# Shaping a minibinder for a blue copper protein

A tryptophan, in a loop just after a histidine and a proline, is the bulkiest residue at this binding site. The target is a blue (type 1) copper domain-containing protein from Candidatus Nitrosotenuis sp., and the binder is a helical, 78-residue miniprotein.

Target sequence: MASDKVTVEMAKGAASNTSCADKCYIPNDVQVKVGGTVTWKNADTAAHTVTSGKDATSDGLFDSGMVMVGKTFSYKFDKAGTYDYYCMVHPWMTGKVTAS

Starting binder: SADAFQEFFRWLEREKGPEAREAMWQLVRLAARGGDPEQLEDPELRRRFPDLWEDPEFRRRRRAFVRYMREQRRRYLQ

Structure prediction before any mutation:
């Protein structure tokens, strides 16, 4: 169910595979408790972002900046809701966090 | 390429230190807006990072990076 901490992987090969679908960010659809933290770890060979928004359009709620190869980004979700996100460089890469 | 993309950011951070991260982020945002890679200009970015913006090596890498960004968006929109 919902956790206090979740780790999401930016999958190896995601930058070169426009069809990675729900395997670009793994797990693709995650649940955390309100106040919980999600940590993204870049296991790919290209830099990525975790940018809140949908359809390659930022909504301004959060943005990791460039998460370099092997690095992480963590974000604490203090408000309940559903948060879509994508990679600003590779916009086919999408994911979702639900805080409840 | 993804390797060249990653190497550009490593080069930028190595050559210009911590302020390079902010310049890199603003460049990503600028490139995401589109435009001609050969004529890419942002008066605010140039003003904030004048030595970097005029560096010939940065200009070469900036062009390649913007082309990469444009190609990724094209692949997404096709």
């Amino acid at each position: 169910m919902a956790s206090d901490k979740v780790t999401v992987e930016m999958a190896k090969g995601a930058a070169s595979n426009t069809s990675c679908a729900d395997k670009c960010y793994i797990p693709n659809d995650v649940q955390v408790k309100v106040g919980g933290t999600v940590t993204w770890k870049n296991a790919d060979t290209a830099a990525h972002t975790v940018t809140s928004g949908k359809d390659a359009t930022s909504d301004g709620l959060f943005d990791s900046g460039m998460v370099m190869v092997g690095k992480t980004f963590s974000y604490k979700f203090d408000k309940a809701g559903t948060y879509d996100y994508y990679c600003m460089v590779h916009p086919w890469m999408t994911g979702k966090v639900t805080a409840s | 390429s993804a390797d060249a993309f990653q190497e550009f950011f490593r080069w930028l951070e190595r050559e210009k230190g911590p302020e390079a991260r902010e310049a890199m982020w603003q460049l990503v945002r600028l490139a995401a807006r589109g435009g001609d890679p050969e004529q890419l200009e942002d008066p605010e970015l140039r003003r904030r990072f004048p030595d970097l913006w005029e560096d010939p090596e940065f200009r070469r890498r900036r062009r390649a990076f913007v082309r990469y960004m444009r190609e990724q968006r094209r692949r997404y929109l096709q």

Every structure and outcome here is computed, with nothing measured at the bench. Each variant carries substitutions in the binder and is compared with its parent, the best design so far.

## 1. What happens with glutamine 72 to glutamate plus arginine 73 to methionine?

Result: A large predicted loss. In the parent's fifth helix, Gln72 lies against the target's His90 and Trp92, while Arg73 has no steady partner. The variant cannot be placed reliably. A negative charge may be unwelcome at 72, but the substitutions are not separated.

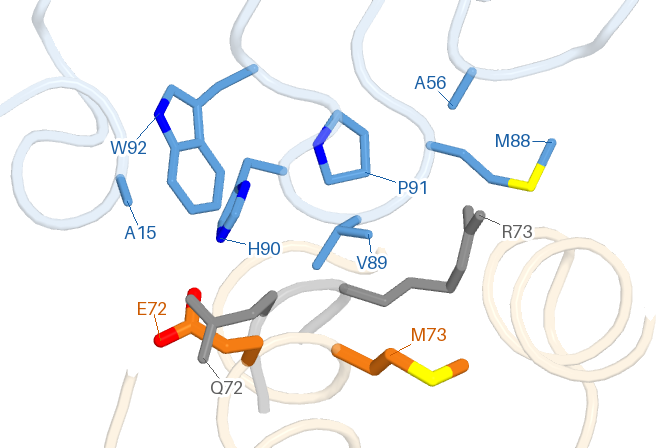
Glutamine 72 to glutamate and arginine 73 to methionine, laid onto the parent's pose near target His90 and Trp92, with old side chains gray, new ones orange and the target blue. In every panel, a dashed line is a polar contact in that particular model; the text counts only contacts that most of the models share.

## 2. How does tryptophan 25 to methionine fare?

Result: Predicted binding is sharply reduced. Trp25, in the second helix, covers the target's Thr49, Asp63, Gly65 and Met88. With methionine, no trustworthy pose emerges, suggesting that this parent depends on the broad ring.

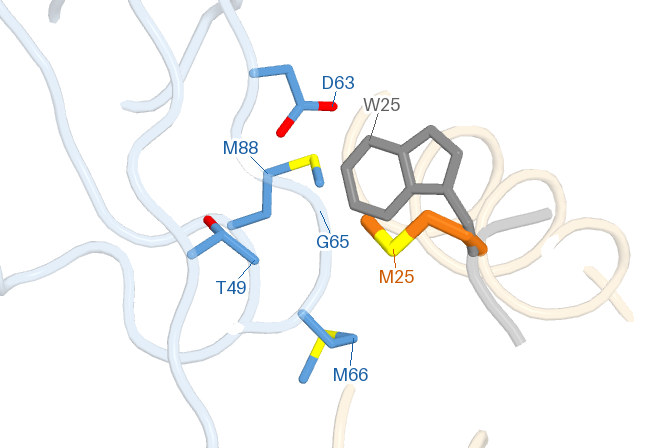
Tryptophan 25 to methionine, near target Thr49, Asp63, Gly65 and Met88.

## 3. What about phenylalanine 5 to threonine with arginine 73 to tyrosine?

Result: A large predicted gain, making this the new parent. In the first helix, Phe5 rests on the target's Ala47, Met66 and Val89, whereas Thr5 only grazes Ala47. Unlike the arginine, Tyr73 engages the target, hydrogen bonding to the Met88 backbone and packing against Pro91. That is a plausible source of the gain, though neither substitution is tested alone.

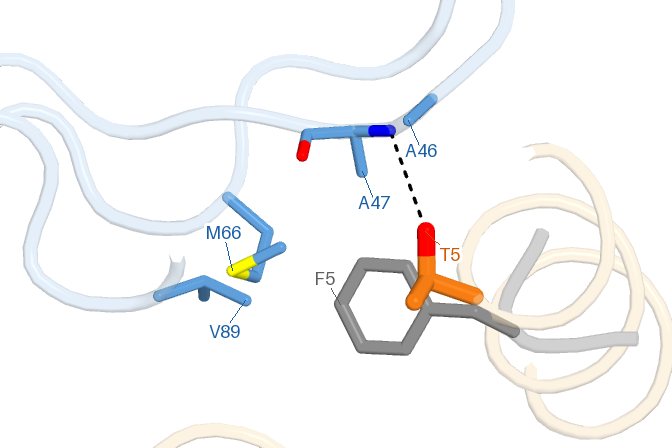
Phenylalanine 5 to threonine, near target Ala47, Met66 and Val89.

## 4. What does tyrosine 76 to phenylalanine do?

Result: Predicted binding is essentially unchanged, and the parent stays. Both rings sit against the target's Ala56, Pro91 and Trp92, so the hydroxyl appears dispensable at this fifth-helix position.

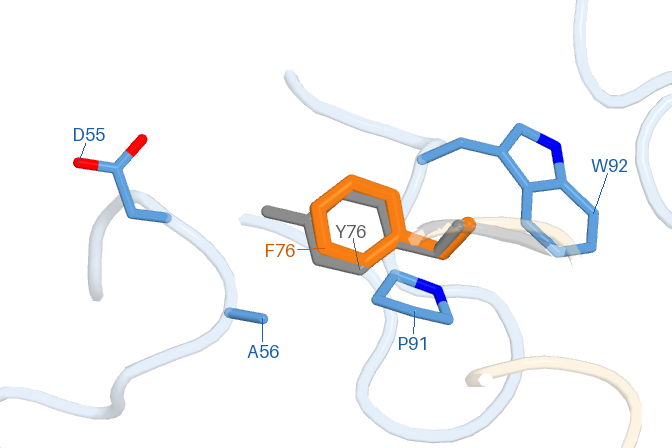
Tyrosine 76 to phenylalanine, near target Ala56, Pro91 and Trp92.

## 5. How does tryptophan 25 to methionine fare in the current parent?

Result: This time it is expected to help, and it is carried forward. Here Trp25 touches the target's Thr49, Asp63 and Gly65. The slimmer Met25 settles on Gly65 and Met66, and the binder's Arg29 gains a salt bridge to target Asp63, perhaps using the vacated space. With Thr5 and Tyr73 present, the binder seems no longer to need the tryptophan.

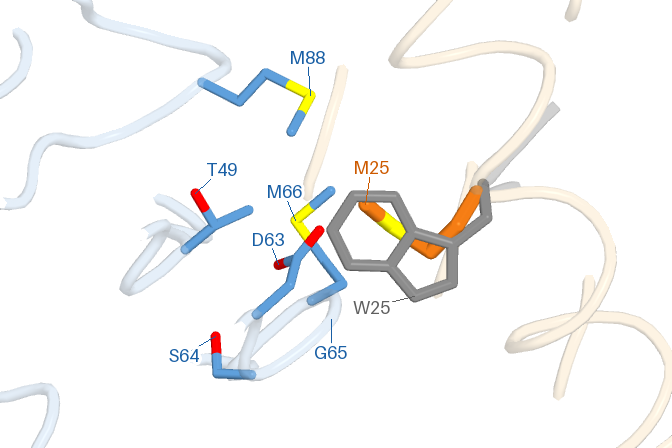
Tryptophan 25 to methionine, near target Asp63, Gly65 and Met66.

## 6. What follows from glutamine 6 to leucine with valine 28 to tryptophan?

Result: The variant underperforms badly in silico. Leu6 keeps the glutamine's packing against target Met68 and Val69 but cannot make its hydrogen bond to the Val69 backbone. In the second helix, Trp28 trades target Met88 for Met66 and Val89, while the binder's Met69 loses hold of Val89. The missing bond, crowding, or both could be responsible.

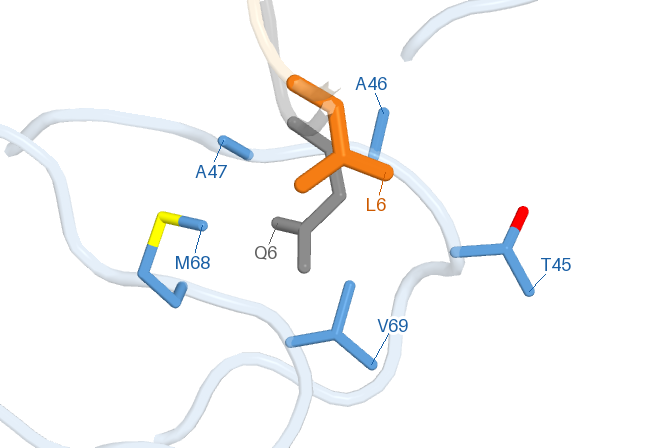
Glutamine 6 to leucine, near target Met68 and Val69.

## 7. What about aspartate 3 to glutamate with glutamine 6 to methionine?

Result: This is expected to be a much weaker binder. Asp3, in the opening loop, touches target Ala46, but Glu3 finds no lasting contact. Met6 adds packing on target Ala47 yet gives up the bond to Val69, and the binder's Thr5 slips off target Met66 and Val89. The blame cannot be divided.

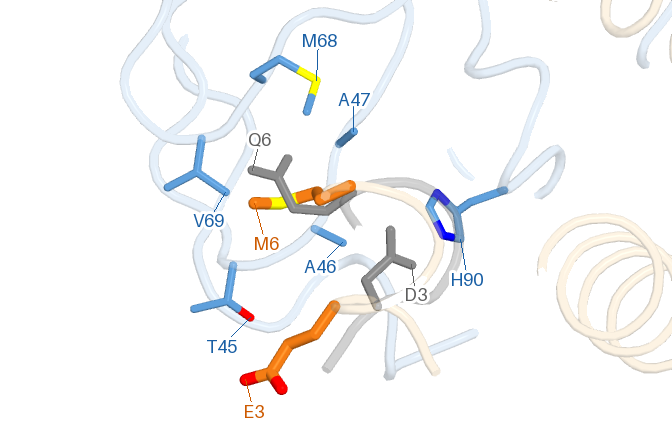
Aspartate 3 to glutamate and glutamine 6 to methionine, near target Ala46, Ala47, Met68 and Val69.

## 8. What does phenylalanine 9 to leucine do?

Result: Predicted binding is greatly reduced. Phe9 spans the target's Met66 and Met68, whose flexible, sulfur-bearing side chains suit an aromatic face. Leu9 reaches only Met68. The binder's Thr5 also loses packing and Gln6 its hydrogen bond, suggesting that the ring seats the first helix.

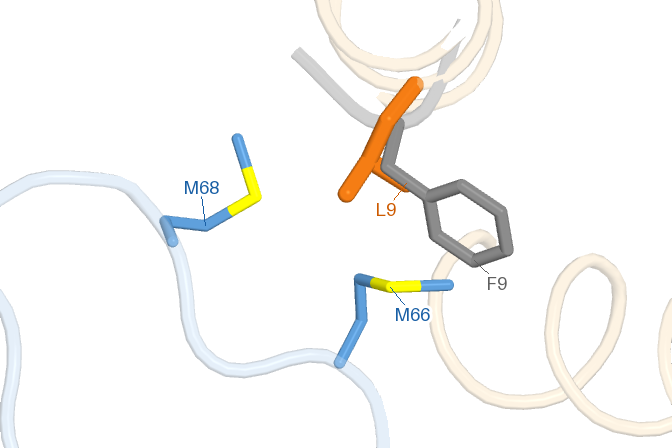
Phenylalanine 9 to leucine, near target Met66 and Met68.

## 9. How does glutamine 72 to aspartate fare?

Result: It is expected to hurt severely. Gln72 nestles against target His90 and Trp92, while the aspartate variant has no dependable pose. Together with the earlier glutamate, this suggests that an acid is costly to shield from water beside these rings.

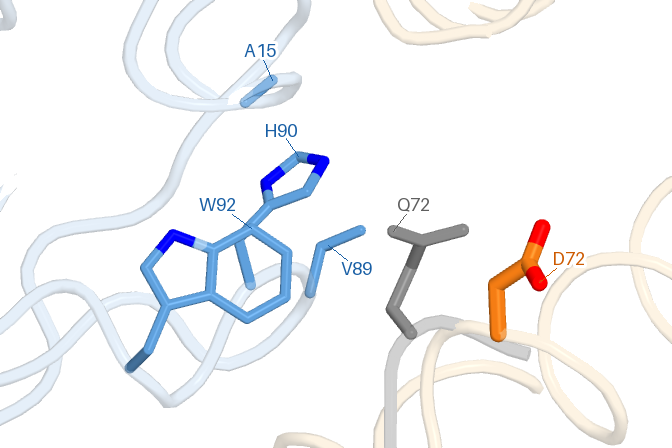
Glutamine 72 to aspartate, laid onto the parent's pose near target His90 and Trp92.

## 10. What happens with tyrosine 68 to leucine?

Result: A predicted loss. From the fifth helix, Tyr68 packs on target Val89 and hydrogen bonds to His90. Leucine, shorter and nonpolar, maintains neither contact and gains nothing in exchange.

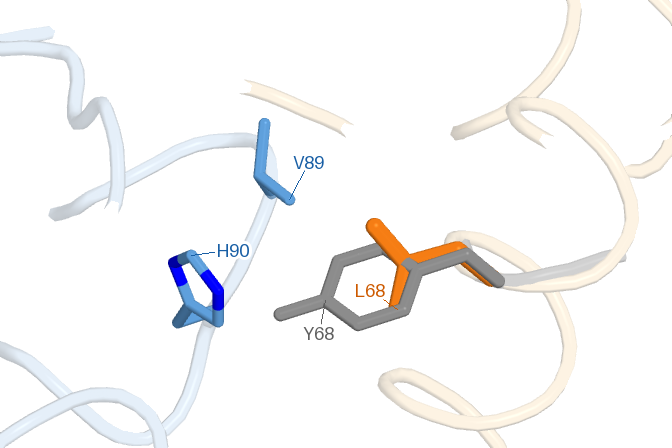
Tyrosine 68 to leucine, near target Val89 and His90.

## 11. What about arginine 21 to alanine with glutamine 72 to tyrosine?

Result: The variant underperforms its parent in silico. Ala21 cannot supply the arginine's hydrogen bond to the target's Met66 backbone. Tyr72 keeps target Trp92 but leaves His90, and the binder's Arg75 and Tyr76 lose target Thr18 and Ala56, respectively. Either substitution could be at fault.

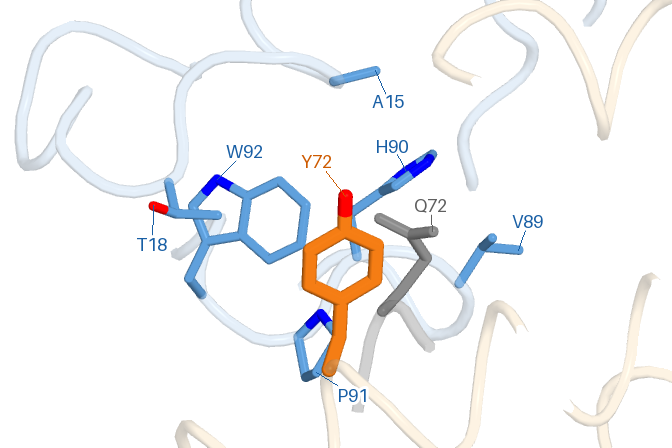
Glutamine 72 to tyrosine, near target His90 and Trp92.

## 12. What does valine 28 to isoleucine do?

Result: Predicted binding is reduced. Val28 touches only target Met88. Ile28 also reaches Met66 and Val89, the very residues that the binder's Thr5 now loses. As with tryptophan here, extra bulk seems to displace a neighbor.

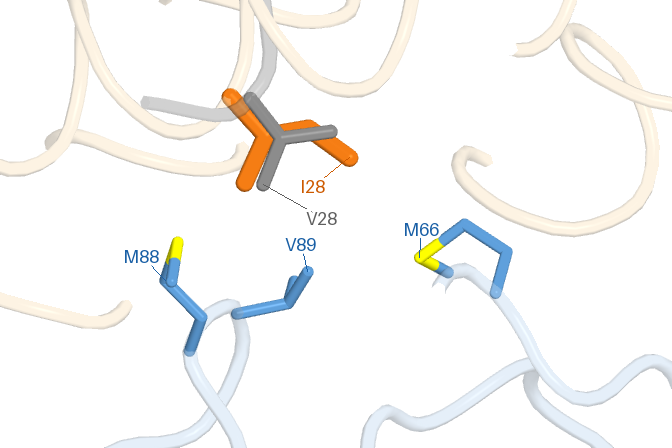
Valine 28 to isoleucine, near target Met66, Met88 and Val89.

## 13. What follows from glutamine 6 to lysine with methionine 69 to glutamine?

Result: A large predicted loss, with no reliable placement. The variant replaces both the amide bonded to the target's Val69 backbone and the nonpolar side chain lying on target Val89. Either change might unseat the binder.

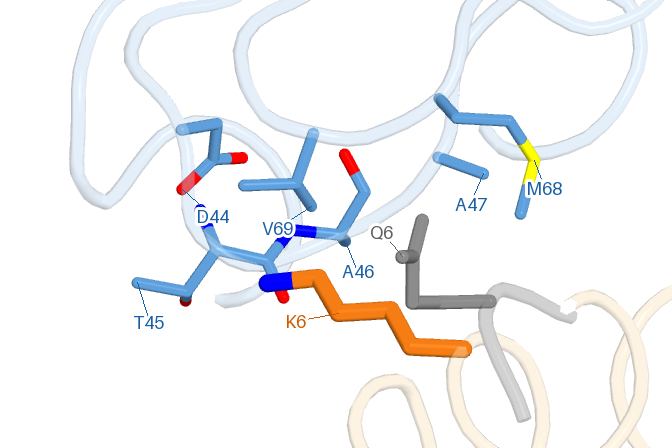
Glutamine 6 to lysine, laid onto the parent's pose near target Met68 and Val69.

## 14. What happens with tyrosine 68 to histidine?

Result: The variant outperforms in silico and becomes the parent. His68 merely brushes target Val89 and lacks the tyrosine's bond to His90. Elsewhere, the binder's Gln72 gains target Val89, Arg21 gains target Met68, and Thr5 exchanges Val89 for Ala47. A small polar ring may let the interface resettle, but the contacts do not clearly explain why histidine gains where leucine loses.

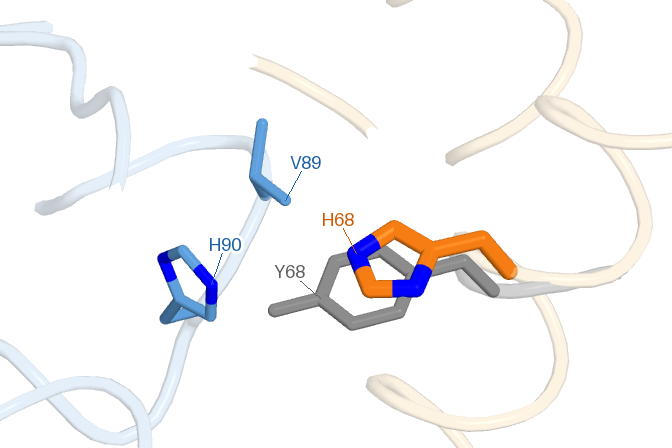
Tyrosine 68 to histidine, near target Val89 and His90.

## 15. How does aspartate 3 to glutamate fare alone?

Result: Predicted binding is steeply reduced. In this parent, Asp3 touches target Ala46 and hydrogen bonds to the Ala47 backbone. Glutamate has the same charge but yields no convincing pose, so its extra carbon probably spoils a close fit.

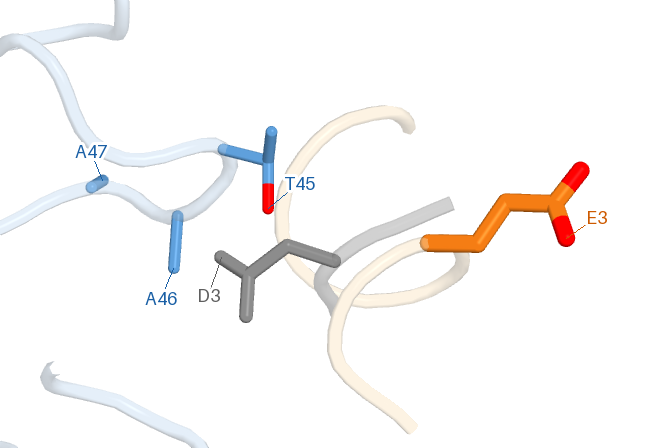
Aspartate 3 to glutamate, laid onto the parent's pose near target Ala46 and Ala47.

## 16. What about threonine 5 to isoleucine with arginine 75 to methionine?

Result: The pair is expected to hurt greatly, and the pose becomes uncertain. In the parent, Thr5 contacts target Ala47 and Met66. Arg75 packs on target Thr18 and Trp92 and hydrogen bonds to the backbones of Ala15 and Ser16. Methionine cannot donate those bonds, although isoleucine may share the blame.

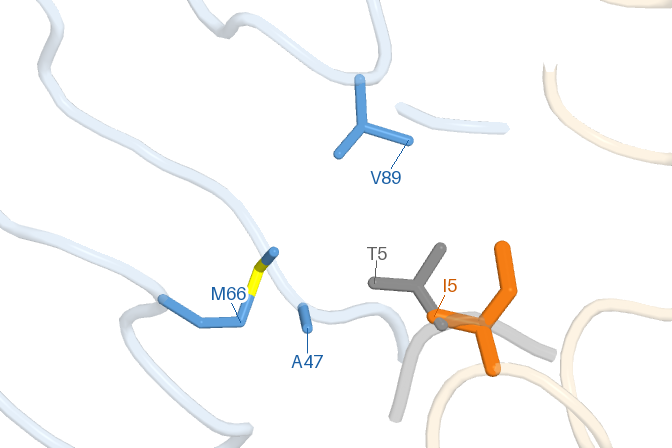
Threonine 5 to isoleucine, laid onto the parent's pose near target Ala47 and Met66.

## What does this target want from a binder?

The best design is variant 14, carrying Thr5, Met25, His68 and Tyr73. Its modelled interface is confident, and it is expected to be a much stronger binder than the starting design.

Final binder: SADATQEFFRWLEREKGPEAREAMMQLVRLAARGGDPEQLEDPELRRRFPDLWEDPEFRRRRRAFVRHMREQYRRYLQ

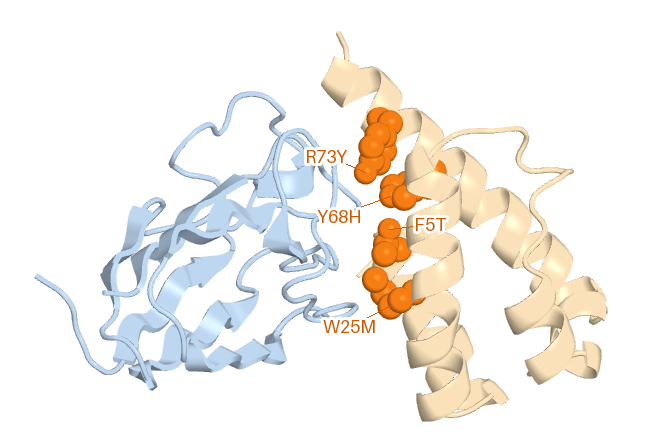
The final complex, with the target pale blue, the binder pale orange and side chains that differ from the start as orange spheres.

The predictions favor nonpolar packing on the target's methionine-rich loops: an aromatic ring at binder position 9, a compact valine at 28 and, once Thr5 and Tyr73 are present, methionine at 25. Along the target's stretch from Met88 to Trp92, they favor a neutral glutamine at binder position 72, tyrosine at 73 and either tyrosine or phenylalanine at 76. Histidine is preferred at 68, despite little direct contact.

The favored design also hydrogen bonds to the target backbone through Asp3, Gln6, Arg21, Tyr73 and Arg75, while its Arg29 pairs with target Asp63 and its Met69 covers target Val89. Of these positions, only 3 is tested in isolation. The predictions argue against a longer acid at 3, leucine at 9 or 68, added bulk at 28 and a negative charge at 72.